# Nanobody interface design against 4-hydroxybenzoyl-CoA thioesterase

A histidine on a β-strand, next to a helix, marks this site on the target, a 4-hydroxybenzoyl-CoA thioesterase from Gammaproteobacteria. The binder is a 112-residue nanobody (VHH). Every structure and binding outcome described here is a computational prediction, not a measurement.

Target sequence: MSTDKDRAVYVRTLPDSARLLHRGCYTMRWGDMDAFGHLNNAKYFTYFEQARVDWLLSIGTTHDLVLANISCTFICPLKFPATIAVELYGDTPGNSSMDSYYQLWNVDADNQLCAMGHGTIVWYDHHKACVIPVPSVVRHCLEA

Starting design: EVQLVESGGGLVQAGGSLRLSCVASGIDIEDNNLAWYRQPPGNERDWVATILRDRPIYADSVKGRFTVSRDNAKNTLYLQMNSLEPEDTATYYCWDVTSNIWGQGTLVTVSS

Folding the sequences together gives this model.
Amino acid sequence: MSTDKDRAVYVRTLPDSARLLHRGCYTMRWGDMDAFGHLNNAKYFTYFEQARVDWLLSIGTTHDLVLANISCTFICPLKFPATIAVELYGDTPGNSSMDSYYQLWNVDADNQLCAMGHGTIVWYDHHKACVIPVPSVVRHCLEA
Amino acid sequence: EVQLVESGGGLVQAGGSLRLSCVASGIDIEDNNLAWYRQPPGNERDWVATILRDRPIYADSVKGRFTVSRDNAKNTLYLQMNSLEPEDTATYYCWDVTSNIWGQGTLVTVSS
Repeated sequence: MSTDKDRAVYVRTLPDSARLLHRGCYTMRWGDMDAFGHLNNAKYFTYFEQARVDWLLSIGTTHDLVLANISCTFICPLKFPATIAVELYGDTPGNSSMDSYYQLWNVDADNQLCAMGHGTIVWYDHHKACVIPVPSVVRHCLEA
Repeated sequence: EVQLVESGGGLVQAGGSLRLSCVASGIDIEDNNLAWYRQPPGNERDWVATILRDRPIYADSVKGRFTVSRDNAKNTLYLQMNSLEPEDTATYYCWDVTSNIWGQGTLVTVSS
């Protein structure tokens, strides 16, 4: 029994089919640093989340979704002060799900790529506690 | 500092057309999602249209009537509004979600 997921794999590249959904620039906060003076590994996910929220707001849709998983491959550390750019990509929509990919860049360091993220988004009605279809506006964002 | 300045609003009869402009400074519109929102009198702001690089996305209420576009050299976002209806009466805003900066708005009034 062997699959691609049986091996330790760093996600370092985007699939060719991935479509850009959003780019946001964020000022790194002093308080996001860990005791060693670098962006805390847990805080990368907060910047990924902000890009996701900003995207959904920019296309007028609700936050009726959950993450099935989220991962981050750390490439280069960041230190305050920094301008962080996050690019969010979407790919491979199912009936109720979409793959999401994240690239996190240090703009002030000649746009150095510092992290790659990956996660599966599942559309979900929080009040009814059930999975719902990917919104049509989201599917439209993924068309060529 | 991000600044967004809308213009082009006015009074128009139903069936008419207007073109709105949003001039941006402090951001590069080519690399960011800017959105058009509108606020009808006494109501909440509603999403109208967004251009994601080369892909426009529209609210259902304006599809086929409105066209969003941009001129990267002028750092300007446009909204072409055709076949206007009285229900399109609103203050129209340009919004940069990431910086949470809104323009001042431009009033569009569509008379029946």

Numbering is sequential along each chain and follows no antibody scheme. Target residues are labelled as such, and all others belong to the binder.

The histidine is target H22. In the starting model, all three CDRs meet its strand, while W95 and V97 of CDR3 and framework residues Y37, W47 and T50 meet the helix around target L57 and S58. Each variant is made from, and compared with, the best design so far, called the reference.

## CDR contacts along the target strand

L52S shortens a CDR2 leucine that rests against target L20 and L21. Its effect on binding is predicted to be favorable, and this variant becomes the reference. S52 has no lasting contact, and R53 loses its packing on target L20 and its salt bridge to target E87. However, W47 now packs against target S58, V97 reaches target H22, and T98 hydrogen-bonds to the backbone of target R23. The smaller side chain may let the binder settle toward these partners.

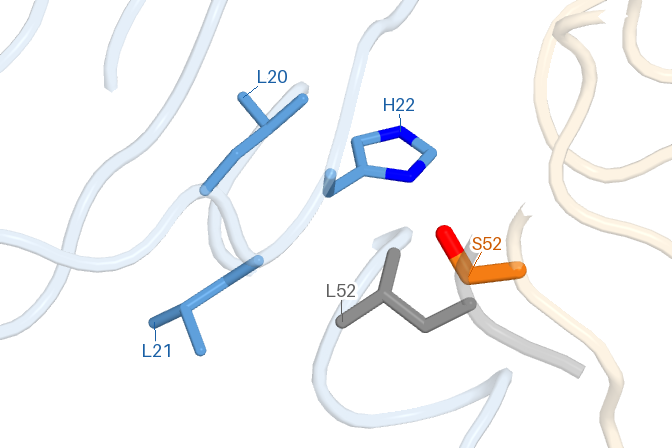
L52S beside target L20, L21 and H22, with the old side chain in gray, the new one in orange and target residues in blue. Throughout, dashed lines are the polar contacts of just the one model drawn; only those that persist from model to model count as bonds in the text.

N33Q and V97Y come together. N33, in CDR1, hydrogen-bonds to target H22 and the backbone of target L21, while V97 sits against target H22, D54 and S58. This variant is expected to bind much less tightly than the reference. No reliable binding arrangement emerges. Both edits add bulk near the histidine, so crowding is plausible, but neither can be blamed alone.

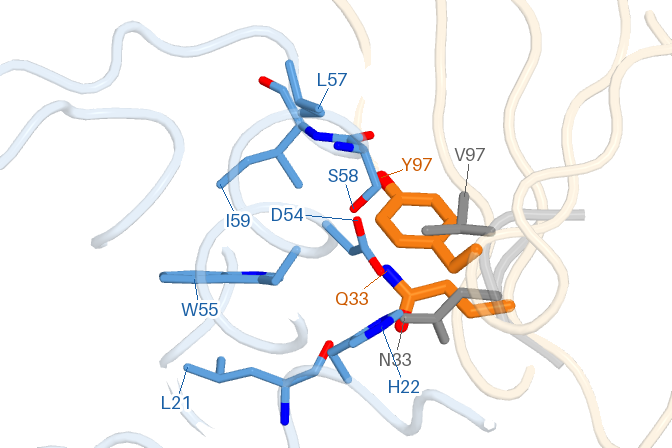
N33Q and V97Y overlaid on the reference pose, near target L21, H22, D54 and S58.

T98Y replaces a CDR3 threonine that touches target R23, hydrogen-bonds to that residue's backbone, and pairs main chain to main chain with target C25. The edit is predicted to make the binder far inferior to the reference. The variant cannot be placed with confidence, perhaps because a ring does not fit where the backbones run so close.

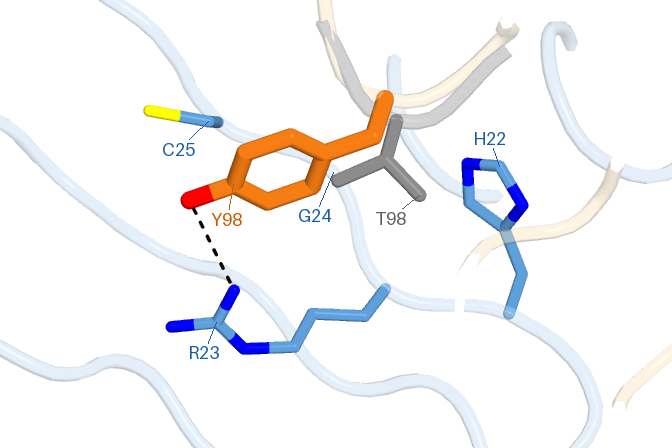
T98Y beside target H22, R23, G24 and C25.

T98V changes the same threonine, next to target R23 and C25, by exchanging its hydroxyl for a methyl group. If this edit goes ahead, the reference is expected to remain much the better binder. Again there is no dependable pose. Valine is about the size of threonine, so the likely explanation common to both variants is the loss of a hydroxyl positioned for the backbone of target R23.

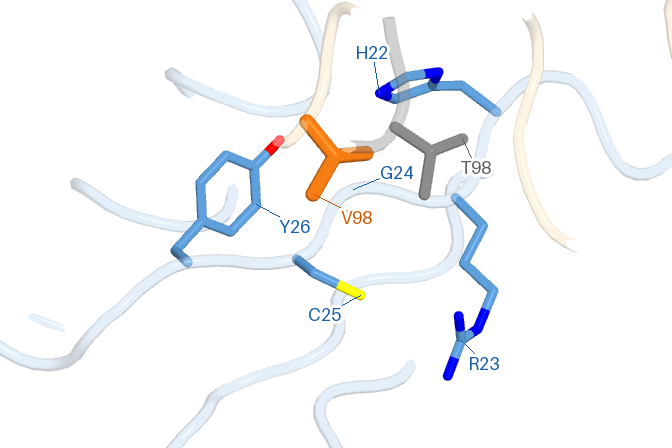
T98V overlaid on the reference pose, along target H22 to Y26.

S99Y puts an aromatic ring at the next CDR3 position, where serine makes no consistent contact. The variant's affinity is estimated to be higher than that of the reference, and the edit is carried forward with L52S. Y99 lies against target C25, although N33 loses its bond to the backbone of target L21. The ring probably covers surface that serine cannot reach.

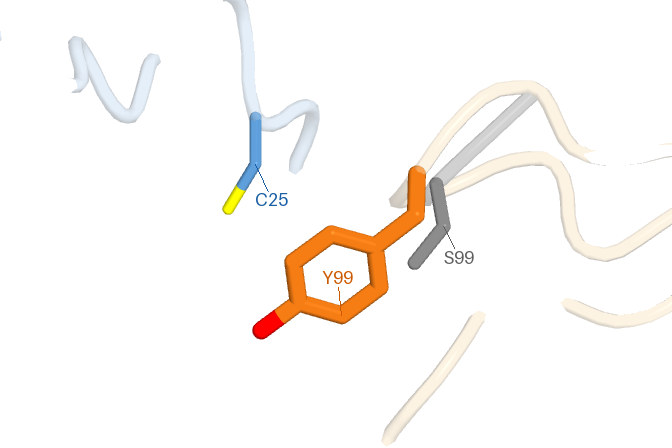
S99Y next to target C25.

R53D reverses the charge of a CDR2 arginine that only grazes target L20. The computed verdict on binding is unfavorable. D53 finds no regular partner. It may be repelled by target E87, which pairs with R53 in the starting design, though the contacts do not establish this.

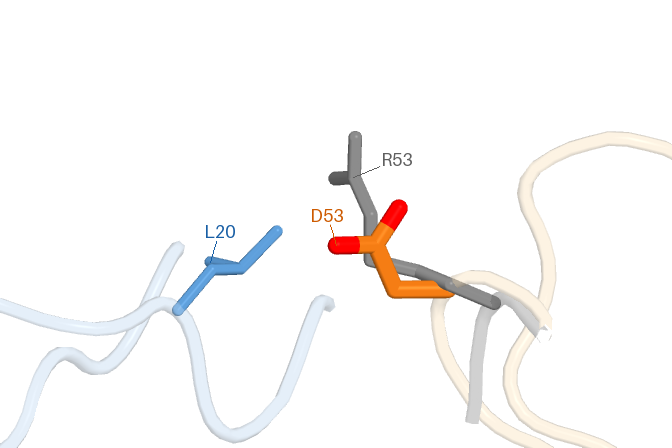
R53D next to target L20.

## Between the strand and the helix

N33H puts a ring in place of the CDR1 amide that hydrogen-bonds to target H22. According to the model, this variant should bind less tightly than the reference. H33 hydrogen-bonds to target H22 and S58 and presses against target H22 and W55. W47 also gains contact with target V137, and I57 with target C141. These gains do not explain the result, although burying a larger polar group may carry a cost.

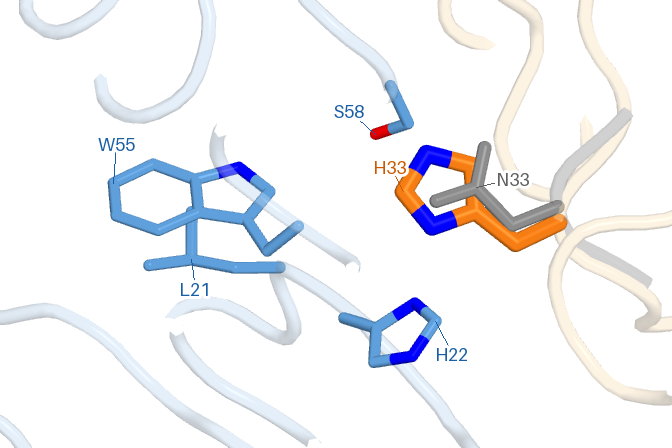
N33H among target L21, H22, W55 and S58.

T50K alters a threonine at the start of CDR2 that leans on target S58 and hydrogen-bonds to its backbone. In predicted binding, the edit leaves the design far inferior to the reference. No trustworthy pose is found. A long, charged lysine probably cannot fit or stay hydrated in a space suited to a short hydroxyl side chain.

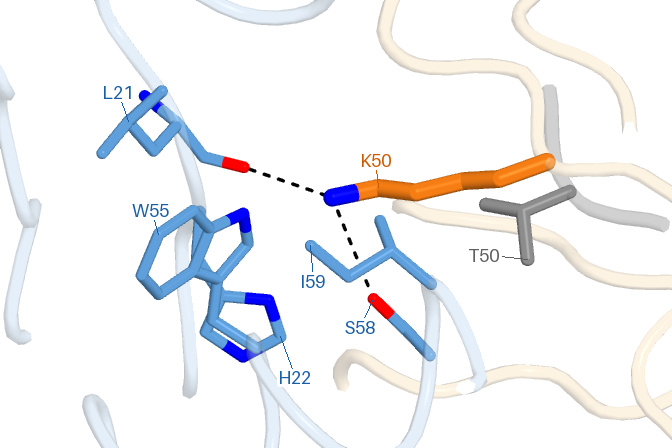
T50K near target H22, W55, S58 and I59.

V97A and Y99L reduce two CDR3 side chains: the valine against target H22, D54 and S58, and the tyrosine against target C25. With both edits made, the reference is predicted to be the better binder by a wide margin. A97 and L99 merely brush those same partners. Looser packing is the likely cause, but the share of each edit is unknown.

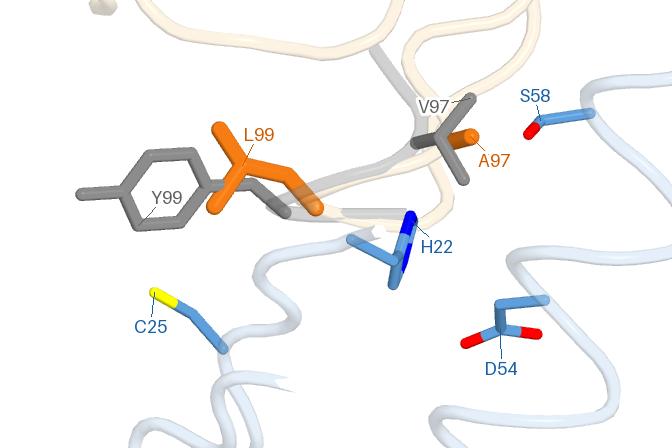
V97A and Y99L with target H22, C25, D54 and S58.

## The helix face and the CDR2 flank

W95S removes the large CDR3 ring that covers target L57 and S58. Affinity is estimated to be far lower than that of the reference. The model gives no convincing placement, presumably because serine cannot replace the broad nonpolar surface that tryptophan lays on the helix.

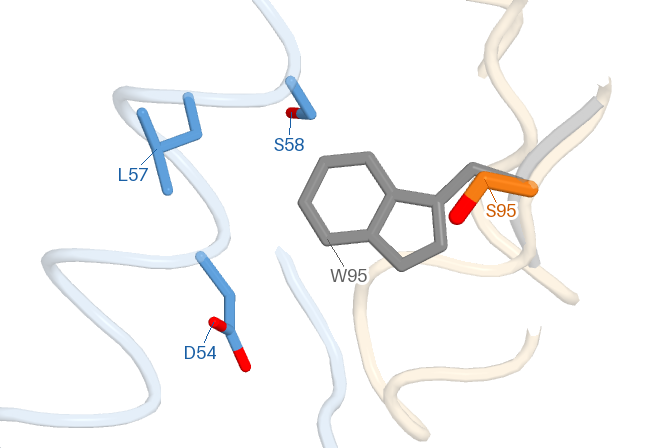
W95S overlaid on the reference pose, near target D54, L57 and S58.

P56A replaces a CDR2 proline that has no persistent contact with the target. The predicted effect on binding is unfavorable. A56 has none either, while neighboring I57 gains contact with target I59. The contacts offer no explanation, but proline restricts the backbone and may help hold the loop in shape.

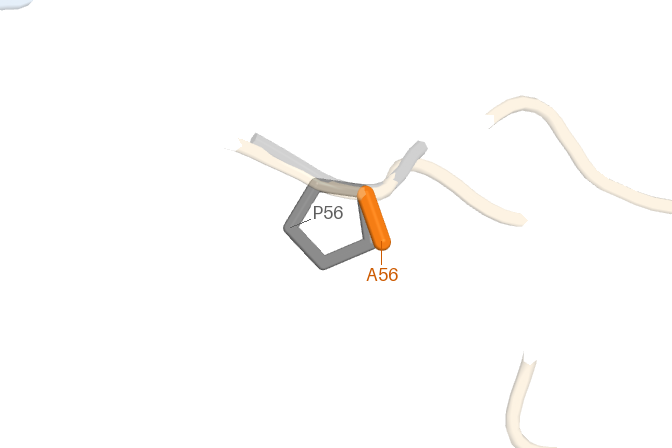
P56A, with no target residue close enough to be drawn.

W95Y substitutes a different aromatic for the tryptophan over target L57 and S58. The variant is expected to bind much more weakly than the reference. Its position on the target is uncertain. Together with W95S, this suggests that the helix calls for the size and shape of the indole, and that an aromatic ring alone is not enough.

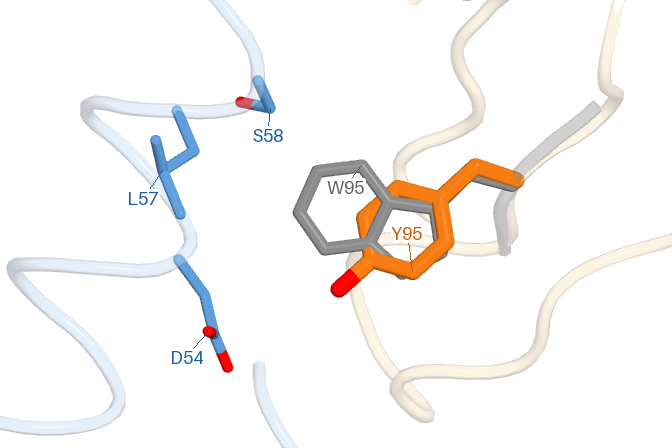
W95Y overlaid on the reference pose, beside target D54, L57 and S58.

## The strand and its surrounding loops

N33T and S52L pair a branched hydroxyl side chain in CDR1 with a return to the original CDR2 leucine. In the reference, N33 hydrogen-bonds to target H22, and S52 only skims target L21. Together the edits are predicted to make the binder far superior to the reference, and both are carried forward.

T33 keeps the bond to target H22, packs against it, and adds a hydrogen bond to the backbone of target R23. L52 again covers target L20 and L21. Elsewhere, W47 gains target V137, W95 loses target S58, and R55 moves its hydrogen bonds from the backbone of target H140 and E143 to that of target L20 and C141. Since serine is preferred at 52 in the starting design, leucine's value seems to depend on its surroundings, possibly on how T33 seats the strand. Neither edit is tested alone on this background.

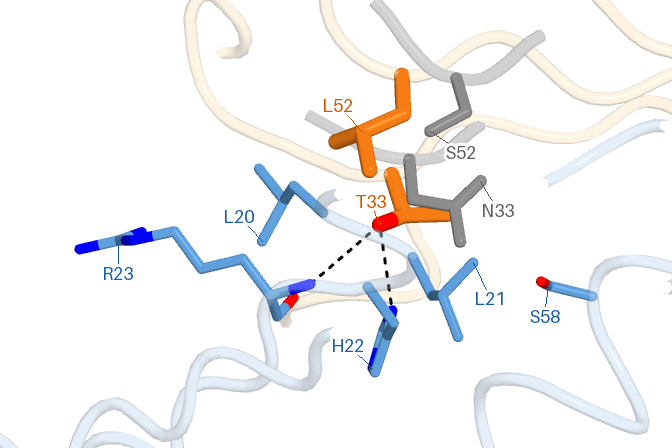
N33T and S52L with target L20, L21, H22, R23 and S58.

R55Y and V97I change CDR2 and CDR3 together. R55 bonds to the backbone of target L20 and C141 but lies near the like charge of target R19, and V97 fits against target H22, D54 and S58. If these edits go ahead, the reference is expected to stay far the stronger binder. The variant has no well-defined pose. Lost arginine hydrogen bonds, crowding by isoleucine, or both may outweigh any relief of charge repulsion.

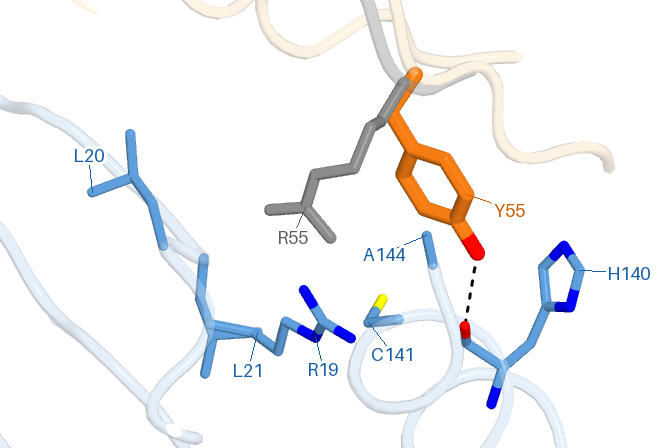
R55Y near target R19, L20, H140 and C141.

D28T removes a negative charge from a CDR1 position with no sustained target contact. Estimated affinity is close to that of the reference, which stays unchanged. T28 also makes no lasting contact, which probably explains the indifference.

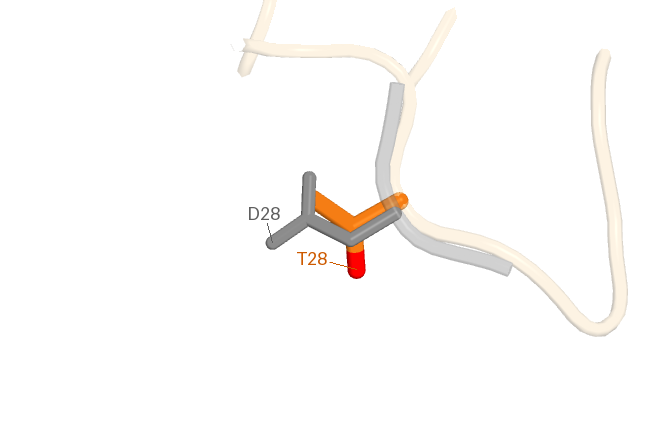
D28T, with no target residue near enough to show.

N32Y enlarges a CDR1 asparagine that lightly touches target R23. The computed effect on binding is strongly unfavorable. Y32 reaches target C25, while T33 loses its packing against target H22. The ring may shift CDR1 or compete for space with Y99, gaining an outer contact at the expense of a central one.

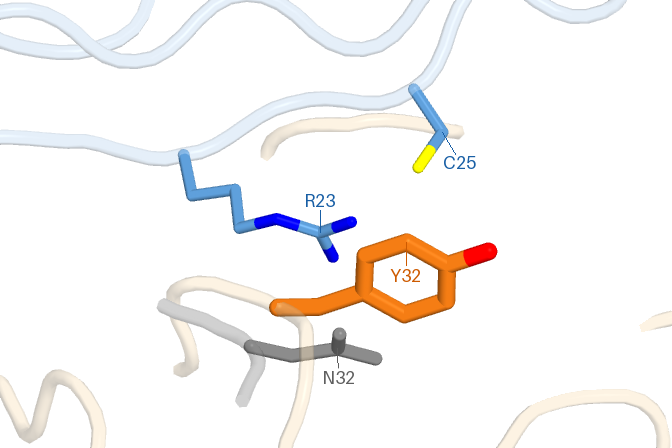
N32Y beside target R23 and C25.

L52Q puts a polar amide where leucine lies against target L20 and L21. This variant is predicted to bind less tightly than the reference. Q52 keeps contact with target L20 but not target L21. With T33 present, a nonpolar side chain seems to suit these leucines better, though the earlier result for serine argues against a general rule.

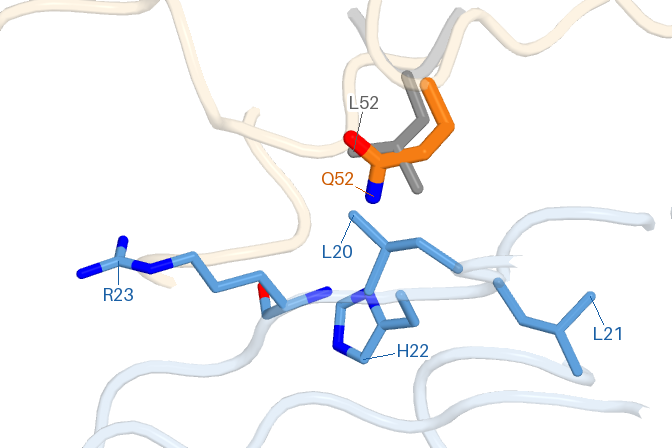
L52Q along target L20, L21, H22 and R23.

I29L changes the branching of a CDR1 side chain that has no regular contact with the target. In modelled binding, the edit leaves the design on par with the reference, and it is not kept. L29 likewise does not engage the target, and a new hydrogen bond from R55 to the backbone of target E143 brings no evident benefit.

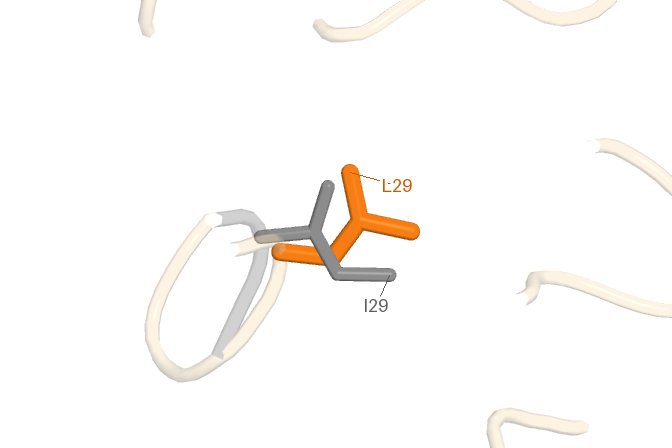
I29L, with no target residue within drawing distance.

## The whole interface

The best design overall is the one produced by N33T and S52L. Because position 52 has returned to leucine, it differs from the start only by N33T and S99Y. It is predicted to bind far better than the starting design, and its interface is modelled with confidence.

Final design: EVQLVESGGGLVQAGGSLRLSCVASGIDIEDNTLAWYRQPPGNERDWVATILRDRPIYADSVKGRFTVSRDNAKNTLYLQMNSLEPEDTATYYCWDVTYNIWGQGTLVTVSS

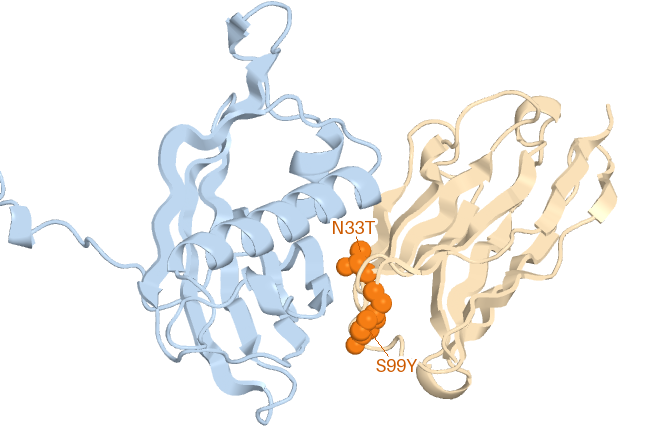
The final complex, with the target in pale blue, the binder in pale orange and the side chains that differ from the start as orange spheres.

Along the target strand, the predictions favor short hydroxyl side chains that can reach the backbone: T33 at target H22 and R23, and T98 at target R23 to C25. Flanking them, the favored residues are a tyrosine at 99 against target C25 and, when T33 is present, a leucine at 52 over target L20 and L21.

On the helix, they favor the full tryptophan ring at 95 and a small hydrogen-bonding residue at 50. A compact valine at 97 bridges helix and strand, although it is only ever changed alongside another position. Y37, W47 and I57 add backbone hydrogen bonds or packing, but no edit tests them. In CDR2, the preferred design keeps R53 paired with target E87, proline at 56, and R55 bonded to the target backbone, the last also without an isolated test.

The predictions argue against extra bulk at 32, 33, 50 and 98, against losing the hydroxyl at 98 or the indole at 95, and against negative charge at 53. The edits tried at 28 and 29 matter little. Added contacts do not reliably improve predicted binding, and a close fit around target H22 appears to count for more.